User: Which surface of this PIN domain-containing protein does the nanobody cover?

Target sequence: MLIDTSVLTAMMTDEEEARCFAIRMQTATARMTTPMAAAQAAIDIAARLGLTAVEAGDAVQTFLQLMNIQLLAIPPRAAFLAVEAHDRFGEGRHSTALSLNDCMTYACARYYRQPLLSKSNQFSRTDIEVA

Starting nanobody: QVQLQESGGGLVQAGGSLRLSCTTSGFTLGIYILSWFRQAPGEEREFVGAINLVLGKTYYADSVKGRFTISRDNAKNTFYLQMNSLKTEDTAVYYCAASEVFVLGVTRPSEYDYWGQGTQVTVSS

Backbone model:
């Protein structure tokens, strides 16, 4: 499963949400995220926990290692998969209104052929498998 | 299956030291928080200390601060409770407990899904 920023942030800052996502993550044979998702989660967690960005980055890296979440590259192909996603589901094009960041998340999940785990219900309105 | 197993309990004189171990296995996710609790006969479980492995932070009950230290082995499957300057009031069954998720209330037994069987520590005067 591909894990987005919203889930990483929730699991590290919200006890109730962390319990819910942990149950869903336990069913996965493989867990992965992207550098963009991890970096954004670190910035969000720094604000919520009163950490420096570097301290939050170290915490996210430790969390990924402890939870056996692979940090995978954003492939060059994802750029054009994200453009396709924007045309089909993007802000100003469709009621789903995916942001550019959401389109990139979609693109990575499609490239790696992984179900997407997200707090957003927007991805259920697309052709992607939701975890 | 998830397993927690305490060891290293025993009889010690007041002012002495003991090191308890908690061996962990079978987690599908990683351990987020590992905690130590204790229970004297007829008492409720009392928080002793915790380590948040994601933040690398430790927490201790006021009654044990400066005397007890939580640590982990290099293989990351065993946690220790180093107990120094032991008092008769420290006599209890000691438990390790774990959570695979972030927990706000690290001192609350109800926040932990996994528990060991306990090891007896007896401090004589």
């Amino acid at each position: 499963m591909l894990i987005d920023t919203s889930v990483l942030t929730a699991m590290m800052t919200d006890e109730e949400e962390a319990r819910c996502f942990a149950i869903r993550m336990q069913t996965a044979t493989a867990r992965m995220t992207t550098p963009m998702a991890a970096a954004q989660a670190a910035i969000d967690i720094a604000a919520r926990l009163g950490l420096t960005a570097v301290e939050a980055g170290d915490a996210v890296q430790t969390f990924l290692q402890l939870m056996n979440i692979q940090l995978l590259a954003i492939p060059p192909r994802a750029a054009f998969l994200a453009v396709e996603a924007h045309d089909r589901f993007g802000e100003g094009r469709h009621s789903t209104a995916l942001s550019l960041n959401d389109c990139m998340t979609y693109a990575c999940a499609r490239y790696y052929r992984q179900p997407l785990l997200s707090k957003s219900n927007q991805f259920s309105r697309t052709d992607i498998e939701v975890a | 299956q998830v397993q927690l197993q305490e060891s290293g309990g025993g009889l010690v004189q007041a002012g002495g030291s003991l090191r308890l171990s908690c061996t962990t296995s079978g987690f599908t996710l990683g351990i987020y928080i590992l905690s130590w609790f204790r229970q004297a006969p007829g008492e409720e479980r009392e928080f002793v200390g915790a380590i948040n492995l994601v933040l690398g932070k430790t927490y201790y009950a006021d009654s044990v601060k400066g005397r007890f230290t939580i640590s982990r082995d290099n293989a990351k499957n065993t946690f220790y409770l180093q107990m120094n300057s032991l008092k008769t009031e420290d006599t209890a069954v000691y438990y390790c407990a774990a959570s695979e998720v972030f927990v706000l209330g690290v001192t609350r037994p109800s926040e932990y899904d996994y528990w060991g069987q306990g090891t007896q520590v007896t401090v004589s005067s």

Advisor: It covers a mostly helical surface, with a hydrophobic patch beside a charged edge. All structures and binding effects described here are computed predictions, not measurements. Numbering runs sequentially along each chain, without an antibody scheme.

In CDR1, binder L29 rests against target A22, M25, Q26 and R31, and binder Y32 against target F63 and M67. In CDR2, binder V54 meets target A59 and F63. CDR3 lies along target M12 to R19 and reaches Q26. This nanobody is the template until a candidate scores above it.

User: How does G30Y/L55V/F102Y/E111K fare?

Advisor: It scores far below the template. Originally, binder G30 shares a backbone hydrogen bond with target L66, binder F102 covers target M12, T13 and D14, and binder E111 forms a salt bridge with target R19. Binder L55 is peripheral. The candidate cannot be placed reliably, so its new contacts are unknown.

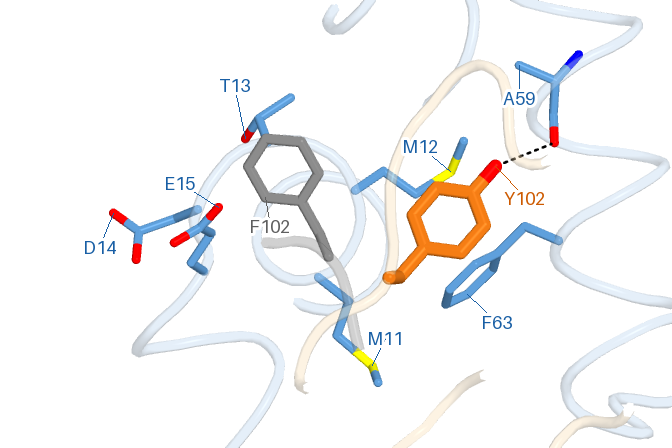
F102Y beside target M12, T13 and D14, with the old side chain gray, the new one orange and target residues blue. Here and below, any dashes link polar atoms that lie close in one sampled model; a bond that most other predictions lack is treated as absent in the text.

User: What about T28E/Y32R/V101W/F102M?

Advisor: That set is predicted to be strongly deleterious, and no dependable binding arrangement emerges. Y32R brings a charge to where tyrosine meets hydrophobic target F63 and M67, while V101W adds bulk beside target A18 and R19. Either could be costly, but neither is tested alone.

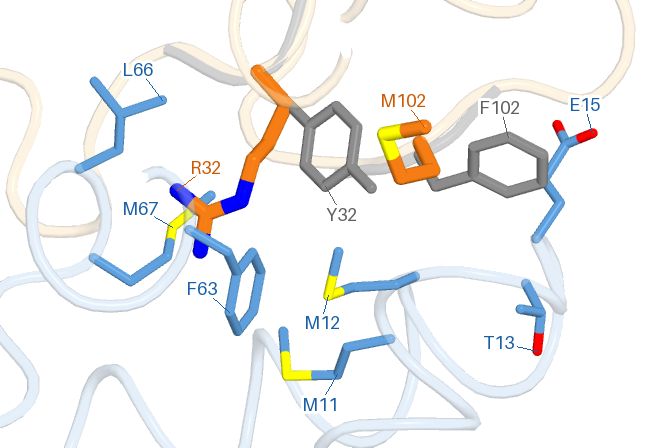
F102M and Y32R overlaid on the template's pose, near target M12, F63 and M67.

User: And T28I/G30V/F102I/E111S?

Advisor: This candidate falls far below the template, with its placement unresolved. Serine cannot keep binder E111's salt bridge to target R19. Valine also permits fewer backbone shapes than glycine, which might disturb the bond from binder position 30 to target L66.

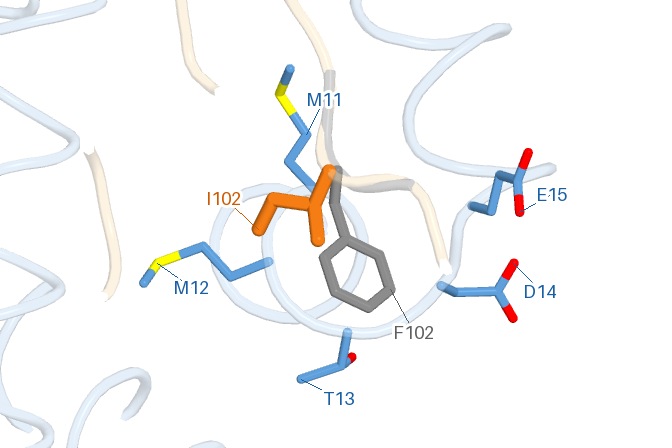
F102I superimposed on the template's pose, beside target M11 through E15.

User: What does V54W/E100S/F102V/V103H do?

Advisor: Its predicted effect is strongly deleterious. Tryptophan needs much more room than binder V54 occupies against target A59 and F63, and serine may be too short to keep binder E100's hydrogen bond to target Q26. Without a trustworthy structure, these remain inferences.

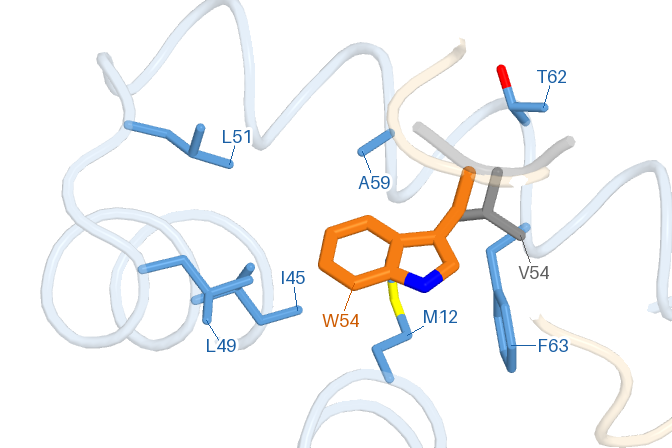
V54W among target M12, L49, A59 and F63.

User: How does T28S/E100L/V101Y/V103Y compare?

Advisor: It scores far below the template and has no well-defined pose. Leucine's side chain cannot hydrogen-bond to target Q26 as binder E100 does. The tyrosines replace compact CDR3 valines lying against target E15, A18 and R19, so crowding is another possibility.

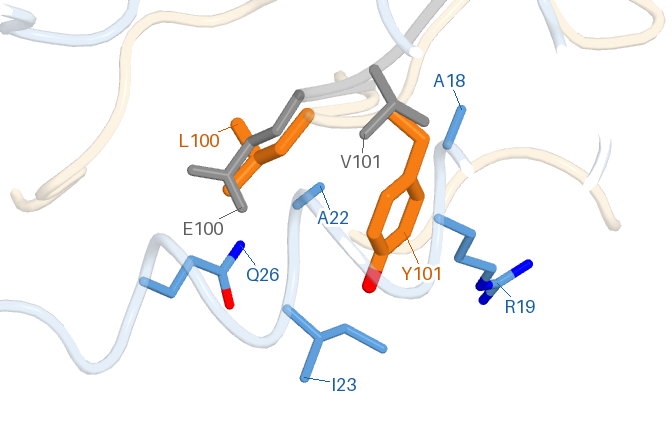
V101Y and E100L near target A18, R19, A22 and Q26.

User: What happens with G30V/I31Y/V54R/G105H?

Advisor: The combination is predicted to be strongly deleterious. In the template, binder I31 only grazes target L66, and binder G105 target E15. Every substitution adds bulk, and V54R brings a charge toward nonpolar target A59 and F63. The modelled complex is too uncertain to show which matters.

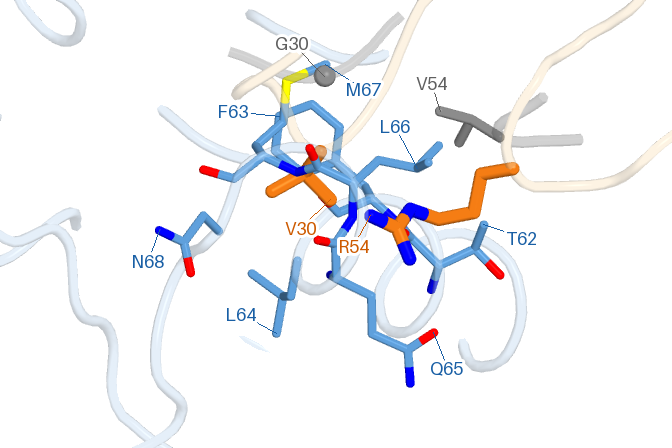
V54R and G30V laid over the template's pose, with target T62, F63 and L66.

User: And the pair V54L/V103S?

Advisor: It lands far below the template, with no reliable placement. V54L stays hydrophobic but lengthens the side chain facing target A59 and F63, while V103S shrinks the one against target E15. Even modest changes of shape may unsettle this interface.

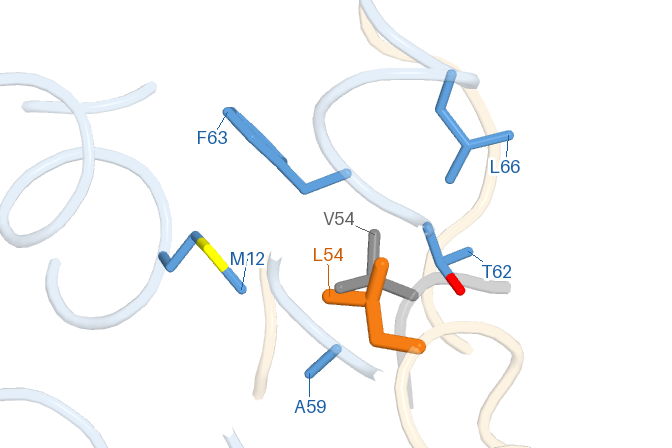
V54L beside target M12, A59 and F63.

User: What about E100P/V103P, both in CDR3?

Advisor: These are predicted to be strongly deleterious together. Binder E100's hydrogen-bonding group for target Q26 disappears, as does the valine against target E15. Prolines restrict the backbone and could reshape the loop, though no credible pose is available to confirm it.

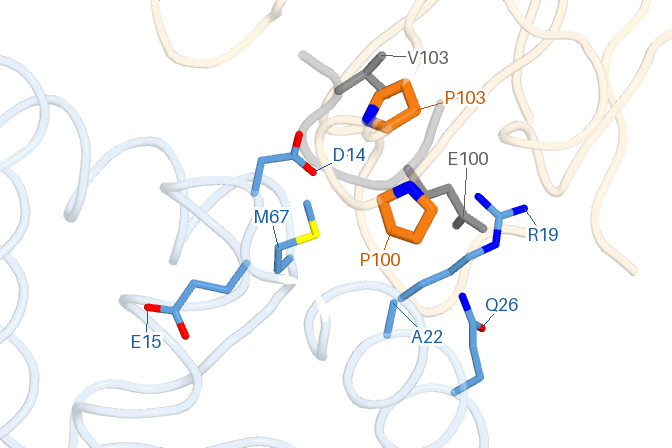
E100P and V103P near target E15, R19 and Q26.

User: Where does I33N/N52S/V54L/V103S stand?

Advisor: Far below the template, again without a settled pose. Binder I33 and N52 have no persistent target contact to begin with, and changing them does not rescue V54L/V103S.

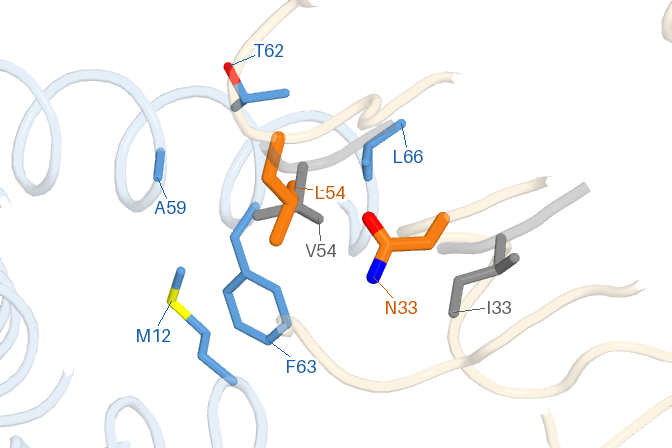
V54L and I33N with target M12, A59, F63 and L66.

User: How does F102V/L104N in CDR3 fare?

Advisor: It scores above the template and replaces it. Binder V102 keeps the contact with target M12 but gives up T13 and D14. Binder N104 retains leucine's backbone hydrogen bond to target E15, and now also packs against that residue and hydrogen-bonds through its side chain. A polar amide plausibly suits this acidic edge, although the two substitutions are not separated. The gain comes despite looser CDR1 packing against target M25, R31 and M67.

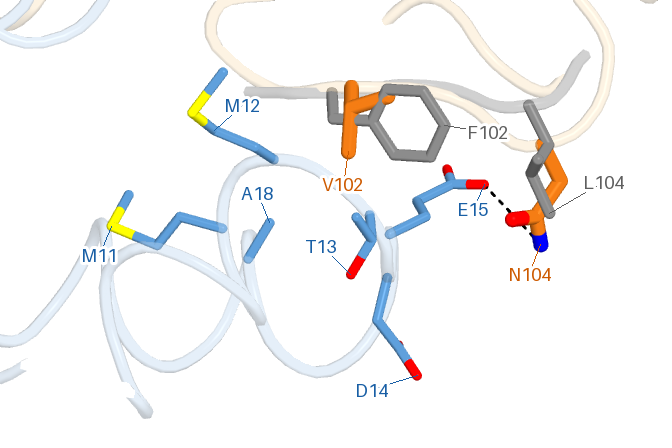
F102V and L104N beside target M12, D14 and E15.

User: From there, what does V54L/V102F do?

Advisor: It is predicted to be strongly deleterious. It enlarges the binder valine facing target A59 and F63 and the one facing target M12. Smaller residues may fit better, but the candidate's placement is too doubtful to explain the loss.

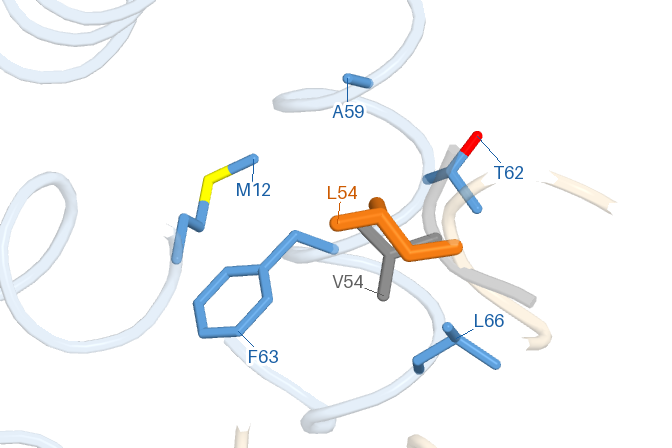
V54L near target M12, A59, T62 and F63.

User: And Y32L/V54L/V102F/V103S?

Advisor: This one scores below the template. Binder L32 reaches target L66 and M67 as well as F63, binder L54 adds target M12, and binder F102 regains target T13 and D14. Binder position 103 remains marginal. These added contacts do not explain the decline, and they show that broader packing need not improve predicted binding.

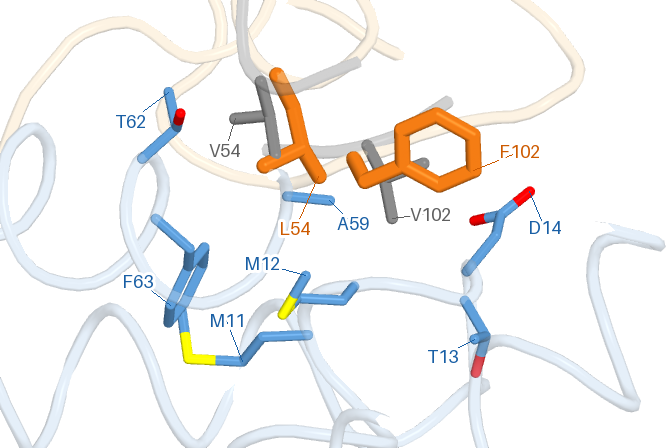
V102F and V54L against target M12, T13, D14, A59 and F63.

User: What is the effect of V103L/E111K in CDR3?

Advisor: It is predicted to be beneficial, and both substitutions enter the template. Binder E111 sits near the like charge of target E15, whereas K111 forms a salt bridge with it and keeps the backbone hydrogen bond to target R19. Binder L103 also settles against target E15, which valine only brushes. Turning repulsion into attraction is a likely contributor, though leucine may share the credit.

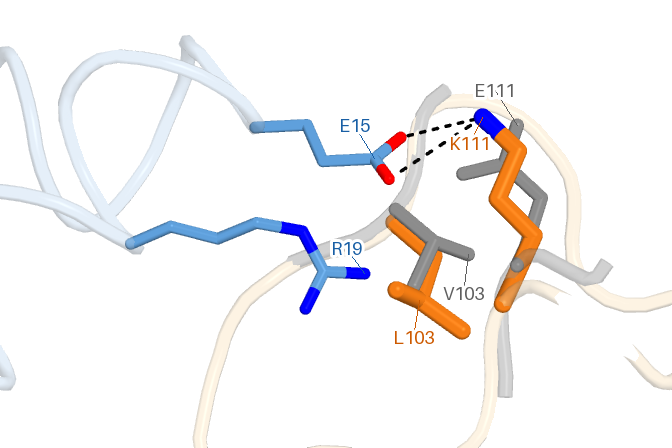
E111K and V103L with target E15 and R19.

User: How about Y32I/G56S/E100H/G105D?

Advisor: It scores above the template, so all four are carried forward. Binder I32 contacts target L66 in addition to F63 and M67, suggesting a good aliphatic fit. Binder H100 preserves the hydrogen bond to target Q26. Binder S56 makes no lasting contact, and binder D105 only skims target D14.

Nearby, binder V102 gains a backbone hydrogen bond to target M11, and binder V101 meets target D14. Target E15 loses its packing with binder L103 and its bond to binder N104's backbone. CDR3 appears to reseat, but no single substitution can be credited.

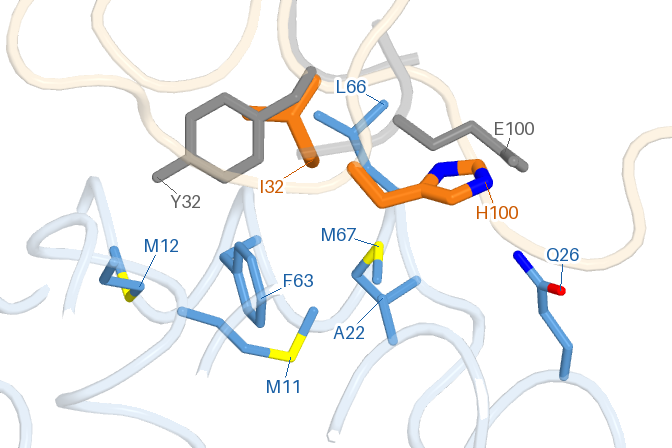
Y32I and E100H near target Q26, F63, L66 and M67.

User: What follows from V54L/V102F/N104L/D105G?

Advisor: The candidate scores far below the template. Binder L104 loses asparagine's hydrogen bond to the backbone of target T13, and binder V101 leaves target D14. Binder L54 trades target A59 for M12 and T62, while binder F102 adds target L49. Binder position 105 stays marginal. The missing polar bond, or two larger side chains converging on target M12, could account for the drop.

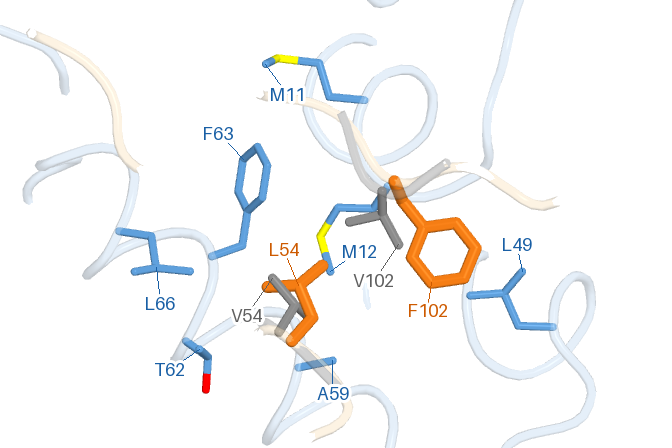
V102F and V54L among target M12, L49, T62 and F63.

User: What about L53P/K57R/H100F/S110E?

Advisor: It is predicted to be strongly deleterious. Binder F100 cannot make histidine's hydrogen bond to target Q26, and binder E110 loses serine's backbone bond to target R19. The bond from binder V102 to target M11 also goes. In CDR2, P53 leans on target L66 and binder R57 grazes target L51, apparently too little to compensate.

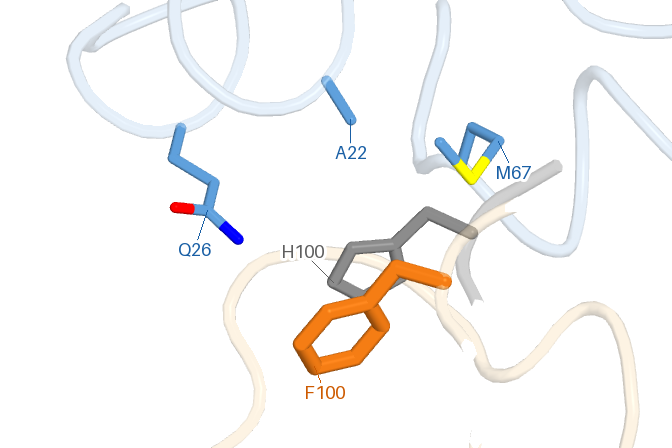
H100F beside target A22, Q26 and M67.

User: How does T28S/I32Y/H100W/S110Q compare?

Advisor: It comes out far below the template. Binder W100 lies against target A22, I23 and Q26 but lacks histidine's hydrogen bond. Binder S28 bonds to target Q26 in place of threonine's backbone bond to target R31, and binder Q110 loses touch with target R19. Binder Y32 covers the same residues as isoleucine. The lost hydrogen bonds may outweigh the new contacts.

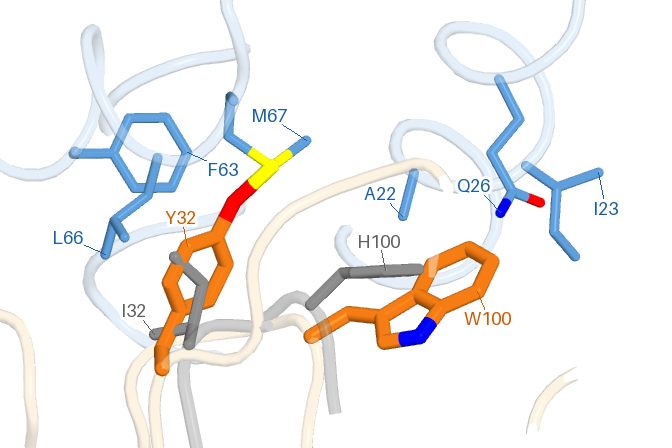
H100W and I32Y with target A22, I23, Q26, F63 and M67.

User: And G30L/S110R?

Advisor: The pair is predicted to be strongly deleterious. Binder L30 keeps the backbone bond to target L66 and adds packing there, while binder R110 keeps the backbone bond to target R19. The contacts leave this result unexplained. Strain from replacing glycine, or repulsion between the arginines, is conceivable.

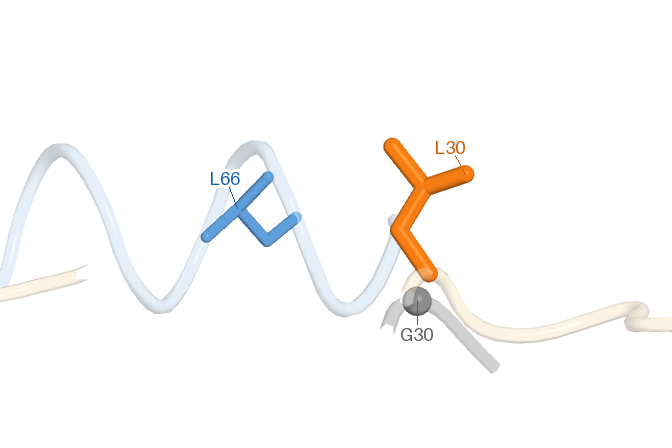
G30L next to target L66.

User: Which design is best overall?

Advisor: The template carrying Y32I/G56S/E100H/F102V/V103L/N104 is best, where N104 comes from L104N, together with G105D/E111K. It scores far above the starting nanobody, and its interface is predicted with confidence.

Final sequence: QVQLQESGGGLVQAGGSLRLSCTTSGFTLGIIILSWFRQAPGEEREFVGAINLVLSKTYYADSVKGRFTISRDNAKNTFYLQMNSLKTEDTAVYYCAASHVVLNDVTRPSKYDYWGQGTQVTVSS

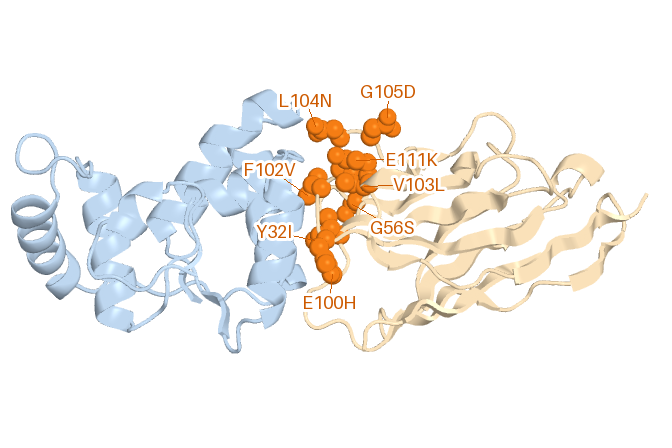
The whole final complex, with the target pale blue, the binder pale orange and side chains that differ from the start as orange spheres.

User: What does this target want from a binder?

Advisor: On the helices, the predictions favor aliphatic side chains: binder L29 against target A22, M25 and M67, binder I32 against target F63, L66 and M67, and binder V54 against target A59 and F63. They also favor keeping binder G30, whose backbone bonds to target L66.

In CDR3, they favor compact V101 and V102, the latter packing against target M12 and bonding to the backbone of target M11. Around these, they favor polar partners: binder H100 and Y114 for target Q26, binder N104 for target T13 and D14, and the backbone of binder S110 for target R19. Charges are complementary, with binder D113 paired to target R19 and binder K111 to the acidic edge, at target D14 in the final model.

The predictions disfavor combinations that enlarge binder positions 30 or 54, restore phenylalanine at 102, put a large hydrophobic ring at 100 or replace S110. Because every candidate changes several residues, these are patterns across combinations, and the effect of each substitution alone remains uncertain.